# Side-chain swaps in a minibinder for a krill phosphatase

The target, a protein-tyrosine-phosphatase from Meganyctiphanes norvegica (possibly a single domain): MVNLEAAVESFCIGNSDGKLIQKRNLCSEISSILPWLFLSGARAVREARLHELGITNVINTAVELPEQPLDNIEVTTVQLQDVPGANLSQYLHQICDKLESIRLSDGRALIHCVAGVSRSPSFVLAYLVKYGGMSLREAYQHVYIIRPCVRPNLGFFEHLIAFEYLERGESTVHMVTNPELGMTVPDVCENELHVLKDQRWALSIKERRGFENRYA

The starting 64-residue minibinder: MKNLVKNLTVENVIYFYEEFLDYVSPDQSEEELKKEFKKQYGDIEDEKKYNKLKKILIKLVKKN

The two are predicted to dock like this:
């Protein structure tokens, strides 16, 4: 993990046509992962907006957020910190099963954390693996196309890789050591992390984004 | 979400950055940004967290 400032920049500053741009709305954007399953950060959790979308269930995956009752919406909370050492695995089946029960009841779920980049996407990825018929690689690519800011912390990726193996008998995402980055990262994230370390990277980014955009 | 300042995690700083953008634009001078930061976040009691957040947010706003 790079320092806090660099990590935040990696989410908030993008590159468009060789110019740095501020990315906005990470916390307020709602991404429709499935027709009934929505992913967001905390700024999107506004009662009128959720009623407009027909949300019946909210799953708050961020321990630091205050509990907020919402009219005619069932709220589930998960006491999870966004740190590599947090035990994501203890919640994966519980939340995946909750999401599936919402689907079977014709409900519509919003799952969120603070910024919608790590905790809540991890549960979405697990759900797609357990119930969505996807490998972890396919799930990450699906979610990334819809919500490009998704990047679970490295410990969570290790938990998800183990989860995929236990559920499907295969491992489609691998932690790889990248000498240029000086770190071990999930192979599906390698292009994005390379970009952040080398800000003068424009040609590399085009090659990597072309691959990622094909899966959009 | 003042509870978020108790721990300046990546996600919490992203949250404050987006909130700060409701009040400022990249066109403003650094002095104008510092004034607005103090107006919105001046009640943060921990001086190290205050200064760290200020540095990060102003730097992010000025990147273009």
């Amino acid at each position: 993990m790079v320092n806090l400032e660099a990590a935040v920049e990696s989410f908030c500053i993008g590159n468009s046509d060789g110019k740095l741009i501020q990315k906005r709305n990470l916390c307020s954007e709602i991404s429709s992962i499935l027709p009934w399953l929505f992913l967001s950060g905390a700024r999107a959790v506004r009662e009128a907006r959720l009623h407009e979308l027909g949300i019946t269930n909210v799953i708050n995956t961020a321990v630091e957020l205050p509990e907020q009752p919402l009219d005619n919406i069932e709220v589930t909370t998960v006491q999870l910190q966004d740190v590599p050492g947090a035990n994501l695995s203890q919640y994966l089946h519980q939340i995946c099963d909750k999401l599936e029960s919402i689907r079977l009841s014709d409900g519509r779920a919003l799952i969120h954390c603070v910024a919608g980049v790590s905790r809540s996407p991890s549960f979405v990825l697990a759900y797609l693996v357990k119930y969505g018929g996807m490998s972890l690689r396919e799930a990450y690519q699906h979610v990334y196309i819809i919500r490009p800011c998704v990047r679970p912390n490295l410990g969570f990726f290790e938990h998800l890789i183990a989860f995929e193996y236990l559920e499907r008998g295969e491992s489609t995402v691998h932690m790889v050591t990248n000498p240029e980055l000086g770190m071990t990262v999930p192979d599906v994230c390698e292009n994005e992390l390379h970009v952040l370390k080398d800000q003068r990277w424009a040609l590399s980014i085009k090659e990597r984004r072309g691959f990622e955009n094909r899966y959009a | 979400m003042k509870n978020l300042v108790k721990n300046l995690t990546v996600e919490n700083v992203i949250y404050f950055y987006e909130e700060f953008l409701d009040y400022v634009s990249p066109d403003q001078s650094e002095e104008e940004l510092k004034k607005e930061f103090k107006k919105q976040y001046g009640d943060i009691e921990d001086e190290k967290k205050y200064n760290k957040l200020k540095k990060i947010l102003i730097k992010l706003v000025k990147k273009n």

The site spans a target helix running through L4 to C12, a strand and loop around Q22 to C27, and the stretch from V114 to R119. The binder meets it mainly with helices 2 and 4. All structures and outcomes here come from computation, not measurement.

Each round is compared with the baseline, the best design so far. Residues belong to the binder unless marked as the target's.

## Round 1: E18L, K52L, I56K

Problem: What follows from two new leucines and a lysine?

Solution: The design ranks far worse, with no reliable placement. E18 hydrogen-bonds to the backbone of target N25, L26 and C27, which leucine's side chain cannot do. K52 and I56 both rest on target L4, so their swaps may also contribute.

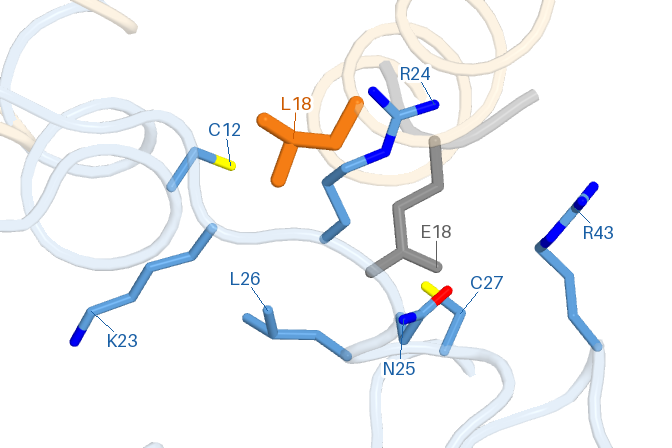
E18L overlaid on the baseline pose, with the old side chain gray, the new one orange and target residues, including N25, L26 and C27, blue. The close-ups each come from a single predicted structure, whose polar contacts are dashed; the description keeps to bonds found in a majority of the models.

## Round 2: L8R, K63D

Problem: How do these charge changes in the loops fare?

Solution: They come out far behind, and the binding mode is uncertain. L8 only grazes the target, but K63 forms a salt bridge with target E9. Aspartate could turn that attraction into repulsion.

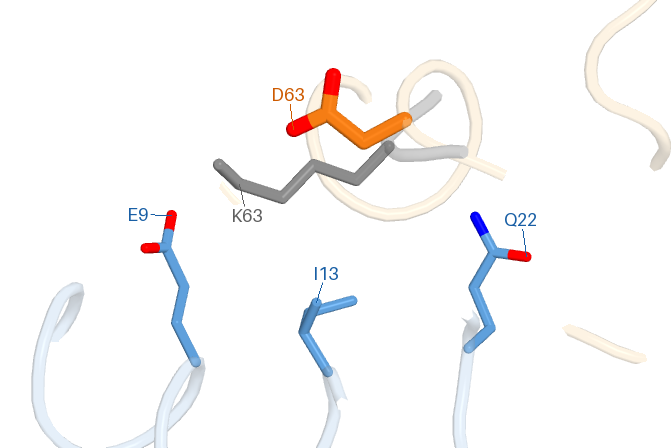
K63D overlaid on the baseline pose near target E9, I13 and Q22.

## Round 3: N3K, N12T, P26E

Problem: Do these three scattered swaps shift the ranking?

Solution: They are predicted to be neutral, and the baseline stays. Position 3 loses a faint contact with target E64, while 12 and 26 remain marginal. K59 and K63 lose some packing at no evident cost.

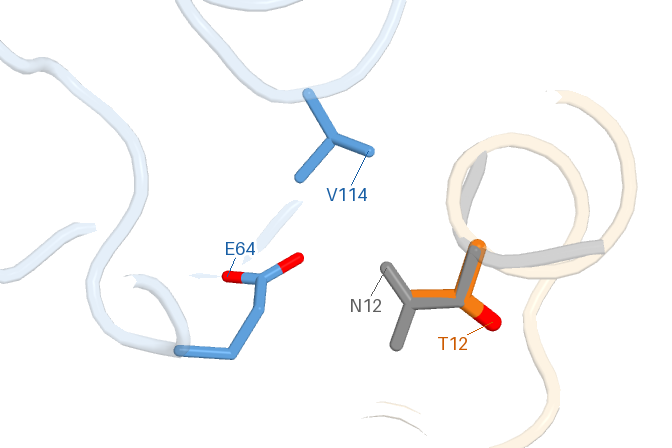
N12T beside target E64 and V114.

## Round 4: E19D, I56V, K63E

Problem: What if two side chains shorten and another reverses charge?

Solution: The variant ranks worse. D19 gains a salt bridge with target R43, but V56 loses the packing on target L4 and E5. E63 gives up lysine's salt bridge and sits near target E5 and E9, where like charges probably repel.

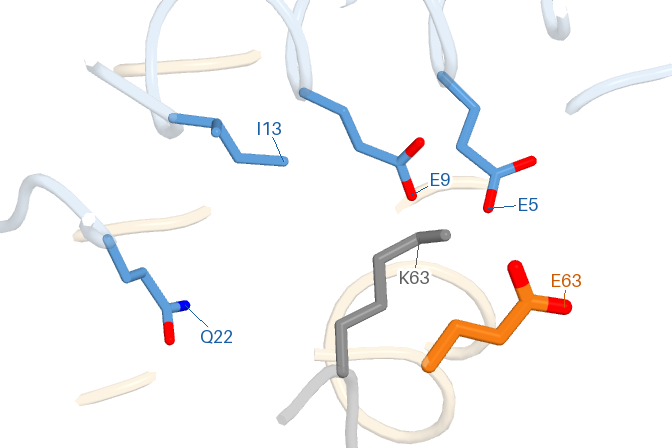
K63E with target E5, E9, I13 and Q22.

## Round 5: E11F, I14W, E19D

Problem: How does helix 2 respond to two aromatic rings and a shorter acid?

Solution: The set is predicted to be strongly deleterious, leaving no dependable pose. Phenylalanine cannot replace E11's salt bridge with target R119 or its hydrogen bonds to the backbone of target A115 and G116. Tryptophan may also overfill I14's space among target F11, C12, L26 and A115.

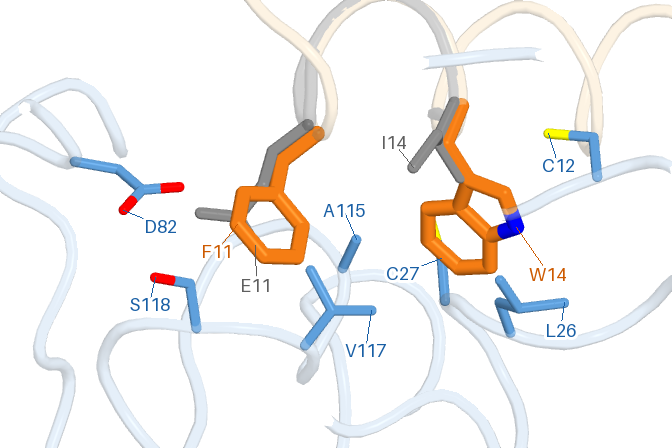
E11F and I14W overlaid on the baseline pose near target C12, L26 and A115.

## Round 6: L8F, E18D

Problem: What comes of enlarging position 8 and shortening position 18?

Solution: The design ranks about level and is not kept. D18 retains the hydrogen bonds to the target's N25 to C27 backbone, adds target S28 and forms a salt bridge with target R43. F8 stays peripheral. Either acid apparently suits this target loop.

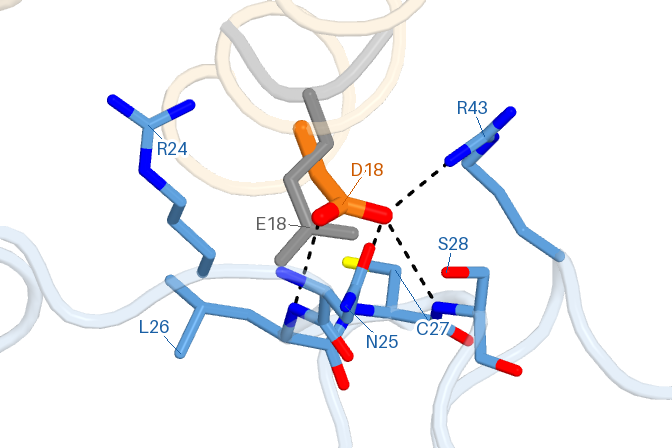
E18D with target N25 through S28 and R43.

## Round 7: E11L, P26Q

Problem: Where do leucine at 11 and glutamine at 26 leave the design?

Solution: It falls far behind and cannot be placed confidently. P26 merely brushes target Q22, so the likelier cause is losing the E11 carboxylate that pairs with target R119.

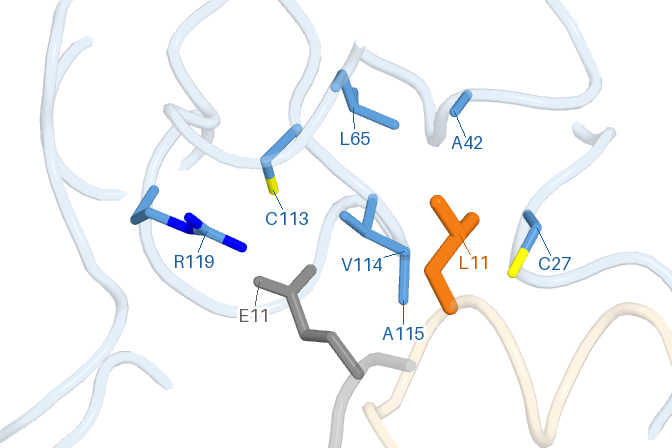
E11L overlaid on the baseline pose near target V114, A115 and R119.

## Round 8: K52R, K63V

Problem: What happens when one lysine becomes arginine and another valine?

Solution: The pair is predicted to be beneficial and enters the baseline. R52 still lies against target L4 and gains a salt bridge with target E5, while K59 switches from target E5 to target E207. V63 trades the bridge with target E9 for packing along target I13, L20 and Q22, a partly nonpolar surface that plausibly suits valine. Neither swap is tested alone.

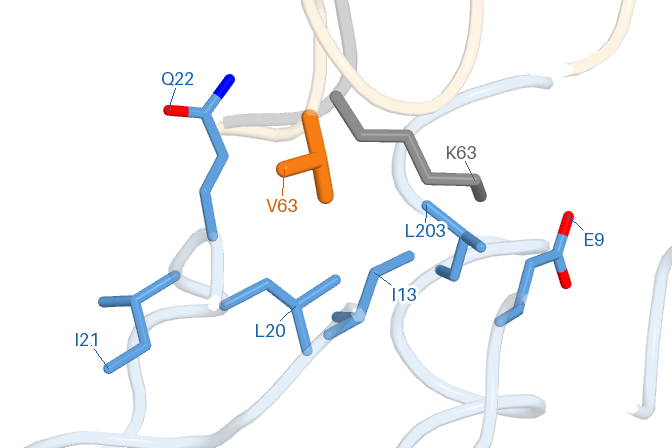
K63V with target E9, I13, L20 and Q22.

## Round 9: E11R, E18F

Problem: How do arginine and phenylalanine compare with two glutamates?

Solution: They rank far worse, with no trustworthy pose. Arginine would bring positive charge toward E11's partner, target R119, and phenylalanine cannot accept E18's hydrogen bonds from the target loop.

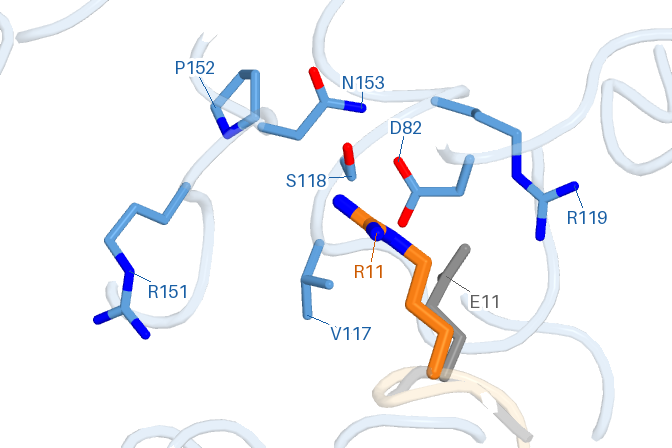
E11R overlaid on the baseline pose near target D82, V117 and R119.

## Round 10: V10F, V13E

Problem: What if two valines become an aromatic and an acid?

Solution: The variant comes out far behind, its placement unresolved. V10 nestles against target A7, V8 and F11, and V13 against target L4 and V8. A ring may crowd this hydrophobic face, and a charge would probably be costly to bury there.

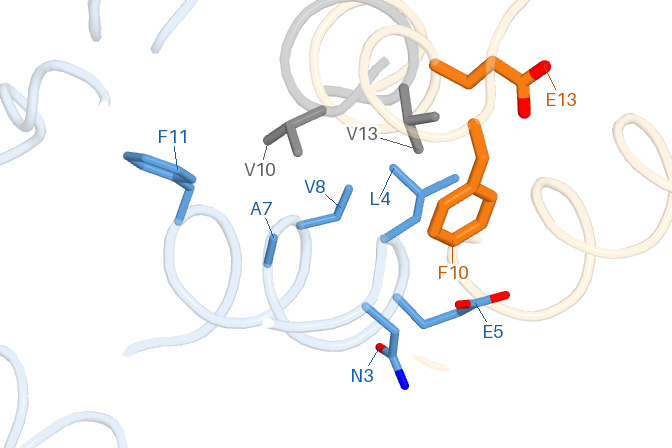
V10F and V13E overlaid on the baseline pose near target L4, A7, V8 and F11.

## Round 11: L4I, E11D, I14F

Problem: How do swaps that preserve charge and hydrophobic character fare?

Solution: They rank far worse and yield no convincing complex. Aspartate may fall short of some of E11's partners, and phenylalanine may not fit I14's niche by target F11 and A115. L4's packing on target E64 and L65 could change too.

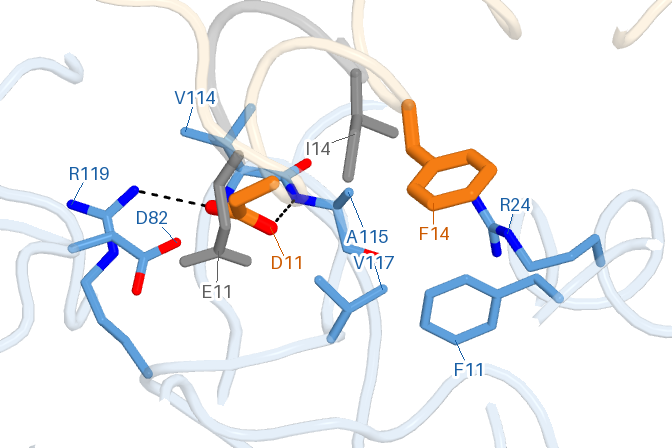
E11D and I14F with target F11, A115 and R119.

## Round 12: F16L, P26D, E47K

Problem: What do a smaller hydrophobe and two charge changes bring?

Solution: The design ranks better and becomes the baseline. Positions 16 and 47 make no steady target contact before or after, and 26 still only skims target Q22. The contacts do not explain the gain.

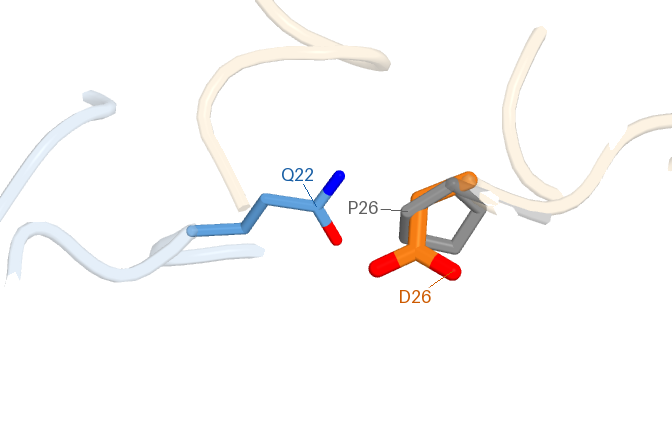
P26D beside target Q22.

## Round 13: Y15V, E18S, V61F

Problem: What if two side chains shrink in helix 2 and one grows in helix 4?

Solution: This is predicted to be strongly deleterious, with no settled pose. Valine probably cannot cover target C27, A42, R43 and V114 as Y15 does, and serine lacks E18's charge and reach. V61 meets target Q22 through its backbone, so that swap's role is unclear.

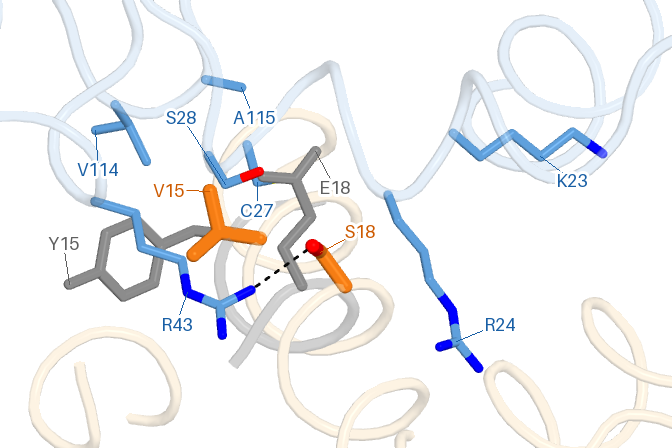
E18S and Y15V with target C27, R43 and V114.

## Round 14: V10I, E11D

Problem: What comes of one more carbon at 10 and one fewer at 11?

Solution: The design ranks far worse. D11 keeps the salt bridge with target R119 but loses the hydrogen bond to target A115 and the packing on target V117. I10 loses contact with target V8. Charge alone may be insufficient at 11, though either swap could be responsible.

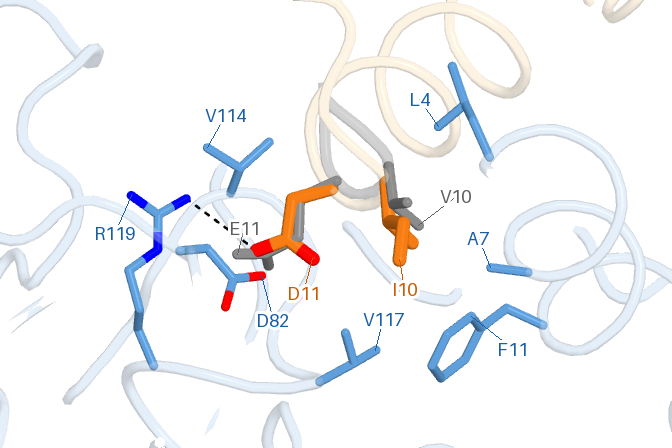
E11D and V10I with target A7, F11, V117 and R119.

## Round 15: N12S, E19Y, K54L

Problem: How do serine, tyrosine and leucine fare at these helical positions?

Solution: They come out ahead in the prediction and join the baseline. Positions 12 and 19 still only graze target V114 and R43, respectively, and 54 makes no steady contact. Elsewhere, L4 gains packing on target L65 and V114, and E18 gains a backbone hydrogen bond with target R43, so the benefit may be indirect.

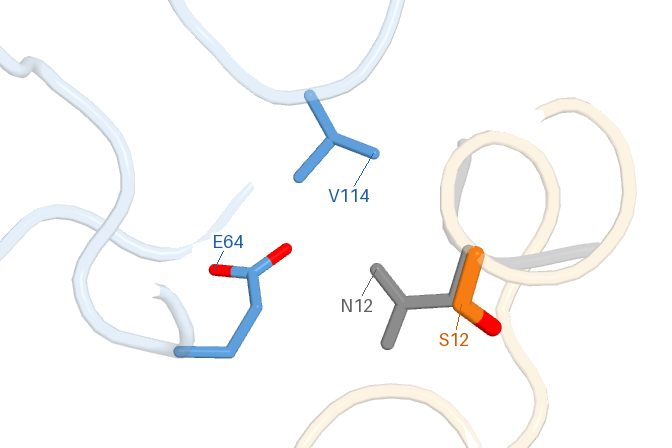
N12S beside target E64 and V114.

## Round 16: V10D, E18F, L60Y

Problem: What is the effect of an acid at 10 with rings at 18 and 60?

Solution: The variant lands far behind, without a credible pose. D10 would press a charge onto target A7, V8 and F11, while F18 removes the loop-binding carboxylate. Tyrosine may also crowd L60's place against target E9, C12 and I13.

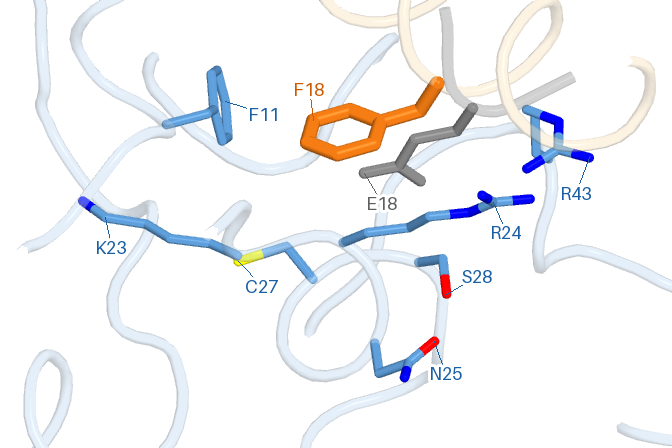
E18F with target N25, C27, S28 and R43.

## Round 17: E18I, R52H, I56N

Problem: Where do isoleucine, histidine and asparagine take the ranking?

Solution: The design ranks far worse, and its position is uncertain. Isoleucine cannot reproduce E18's side-chain hydrogen bonds. The other swaps may disturb both R52's salt bridge with target E5 and I56's packing on it.

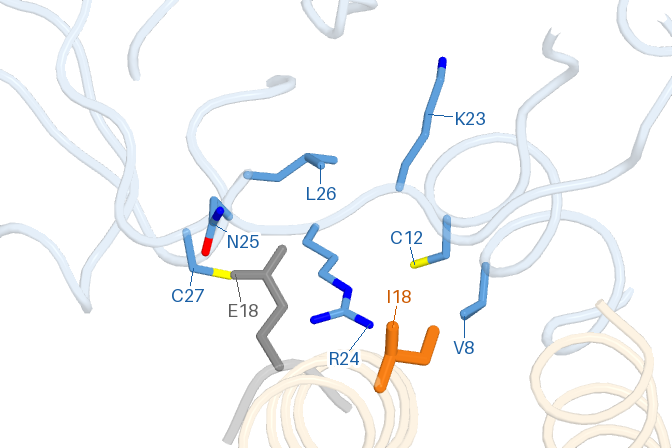
E18I overlaid on the baseline pose near target N25, L26 and C27.

## Round 18: E18M, K59E, V63L

Problem: How does methionine at 18 fare alongside a charge reversal and a longer hydrophobe?

Solution: The set is predicted to be strongly deleterious, again with no reliable placement. Methionine offers the target loop no carboxylate, and E59 would face target E9 and E207, the acids K59 pairs with. Leucine's effect on V63's strand packing cannot be separated out.

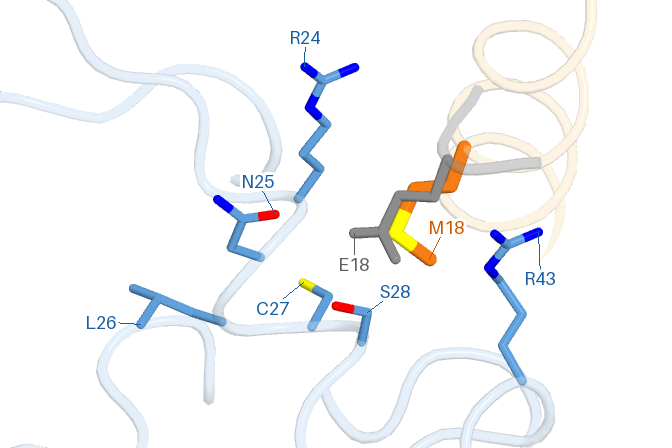
E18M with target N25, L26, C27 and R43.

## The resulting design

The best design overall, from round 15: MKNLVKNLTVESVIYLYEYFLDYVSDDQSEEELKKEFKKQYGDIEDKKKYNRLLKILIKLVKVN

It carries N12S, F16L, E19Y, P26D, E47K, K52R, K54L and K63V. It ranks far better than the start, with a confidently predicted interface.

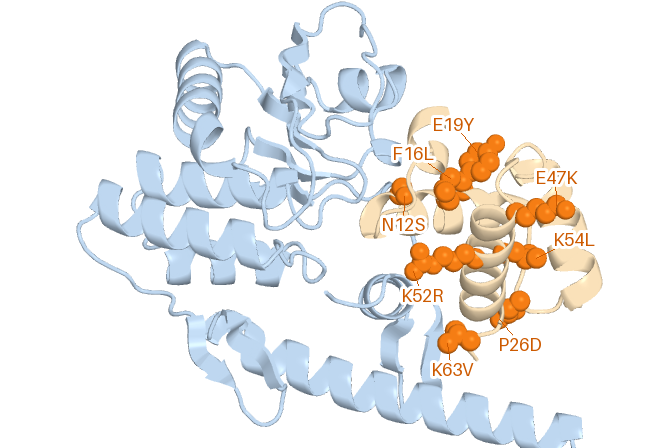
The final complex, with the target pale blue, the binder pale orange and side chains that differ from the start as orange spheres.

## What this target wants

The predictions favor two acidic anchors on helix 2. Glutamate at 11 reaches both target R119 and the backbone of target A115, and glutamate or aspartate at 18 meets the target's N25 to C27 loop. Every departure from these choices ranks far worse, although always alongside other swaps.

Around the anchors, the predictions favor compact hydrophobes at 10, 13 and 14 and tyrosine at 15. Toward the C-terminus, they favor positive charges at 52 and 59, facing target E5, E9 and E207, with nonpolar side chains at 56, 60 and 63. Peripheral positions such as 12, 19 and 26 tolerate variety.

The combinations they disfavor add bulk at 10 or 14, put acids at 10, 13, 59 or 63, shorten E11, or remove either anchor's carboxylate.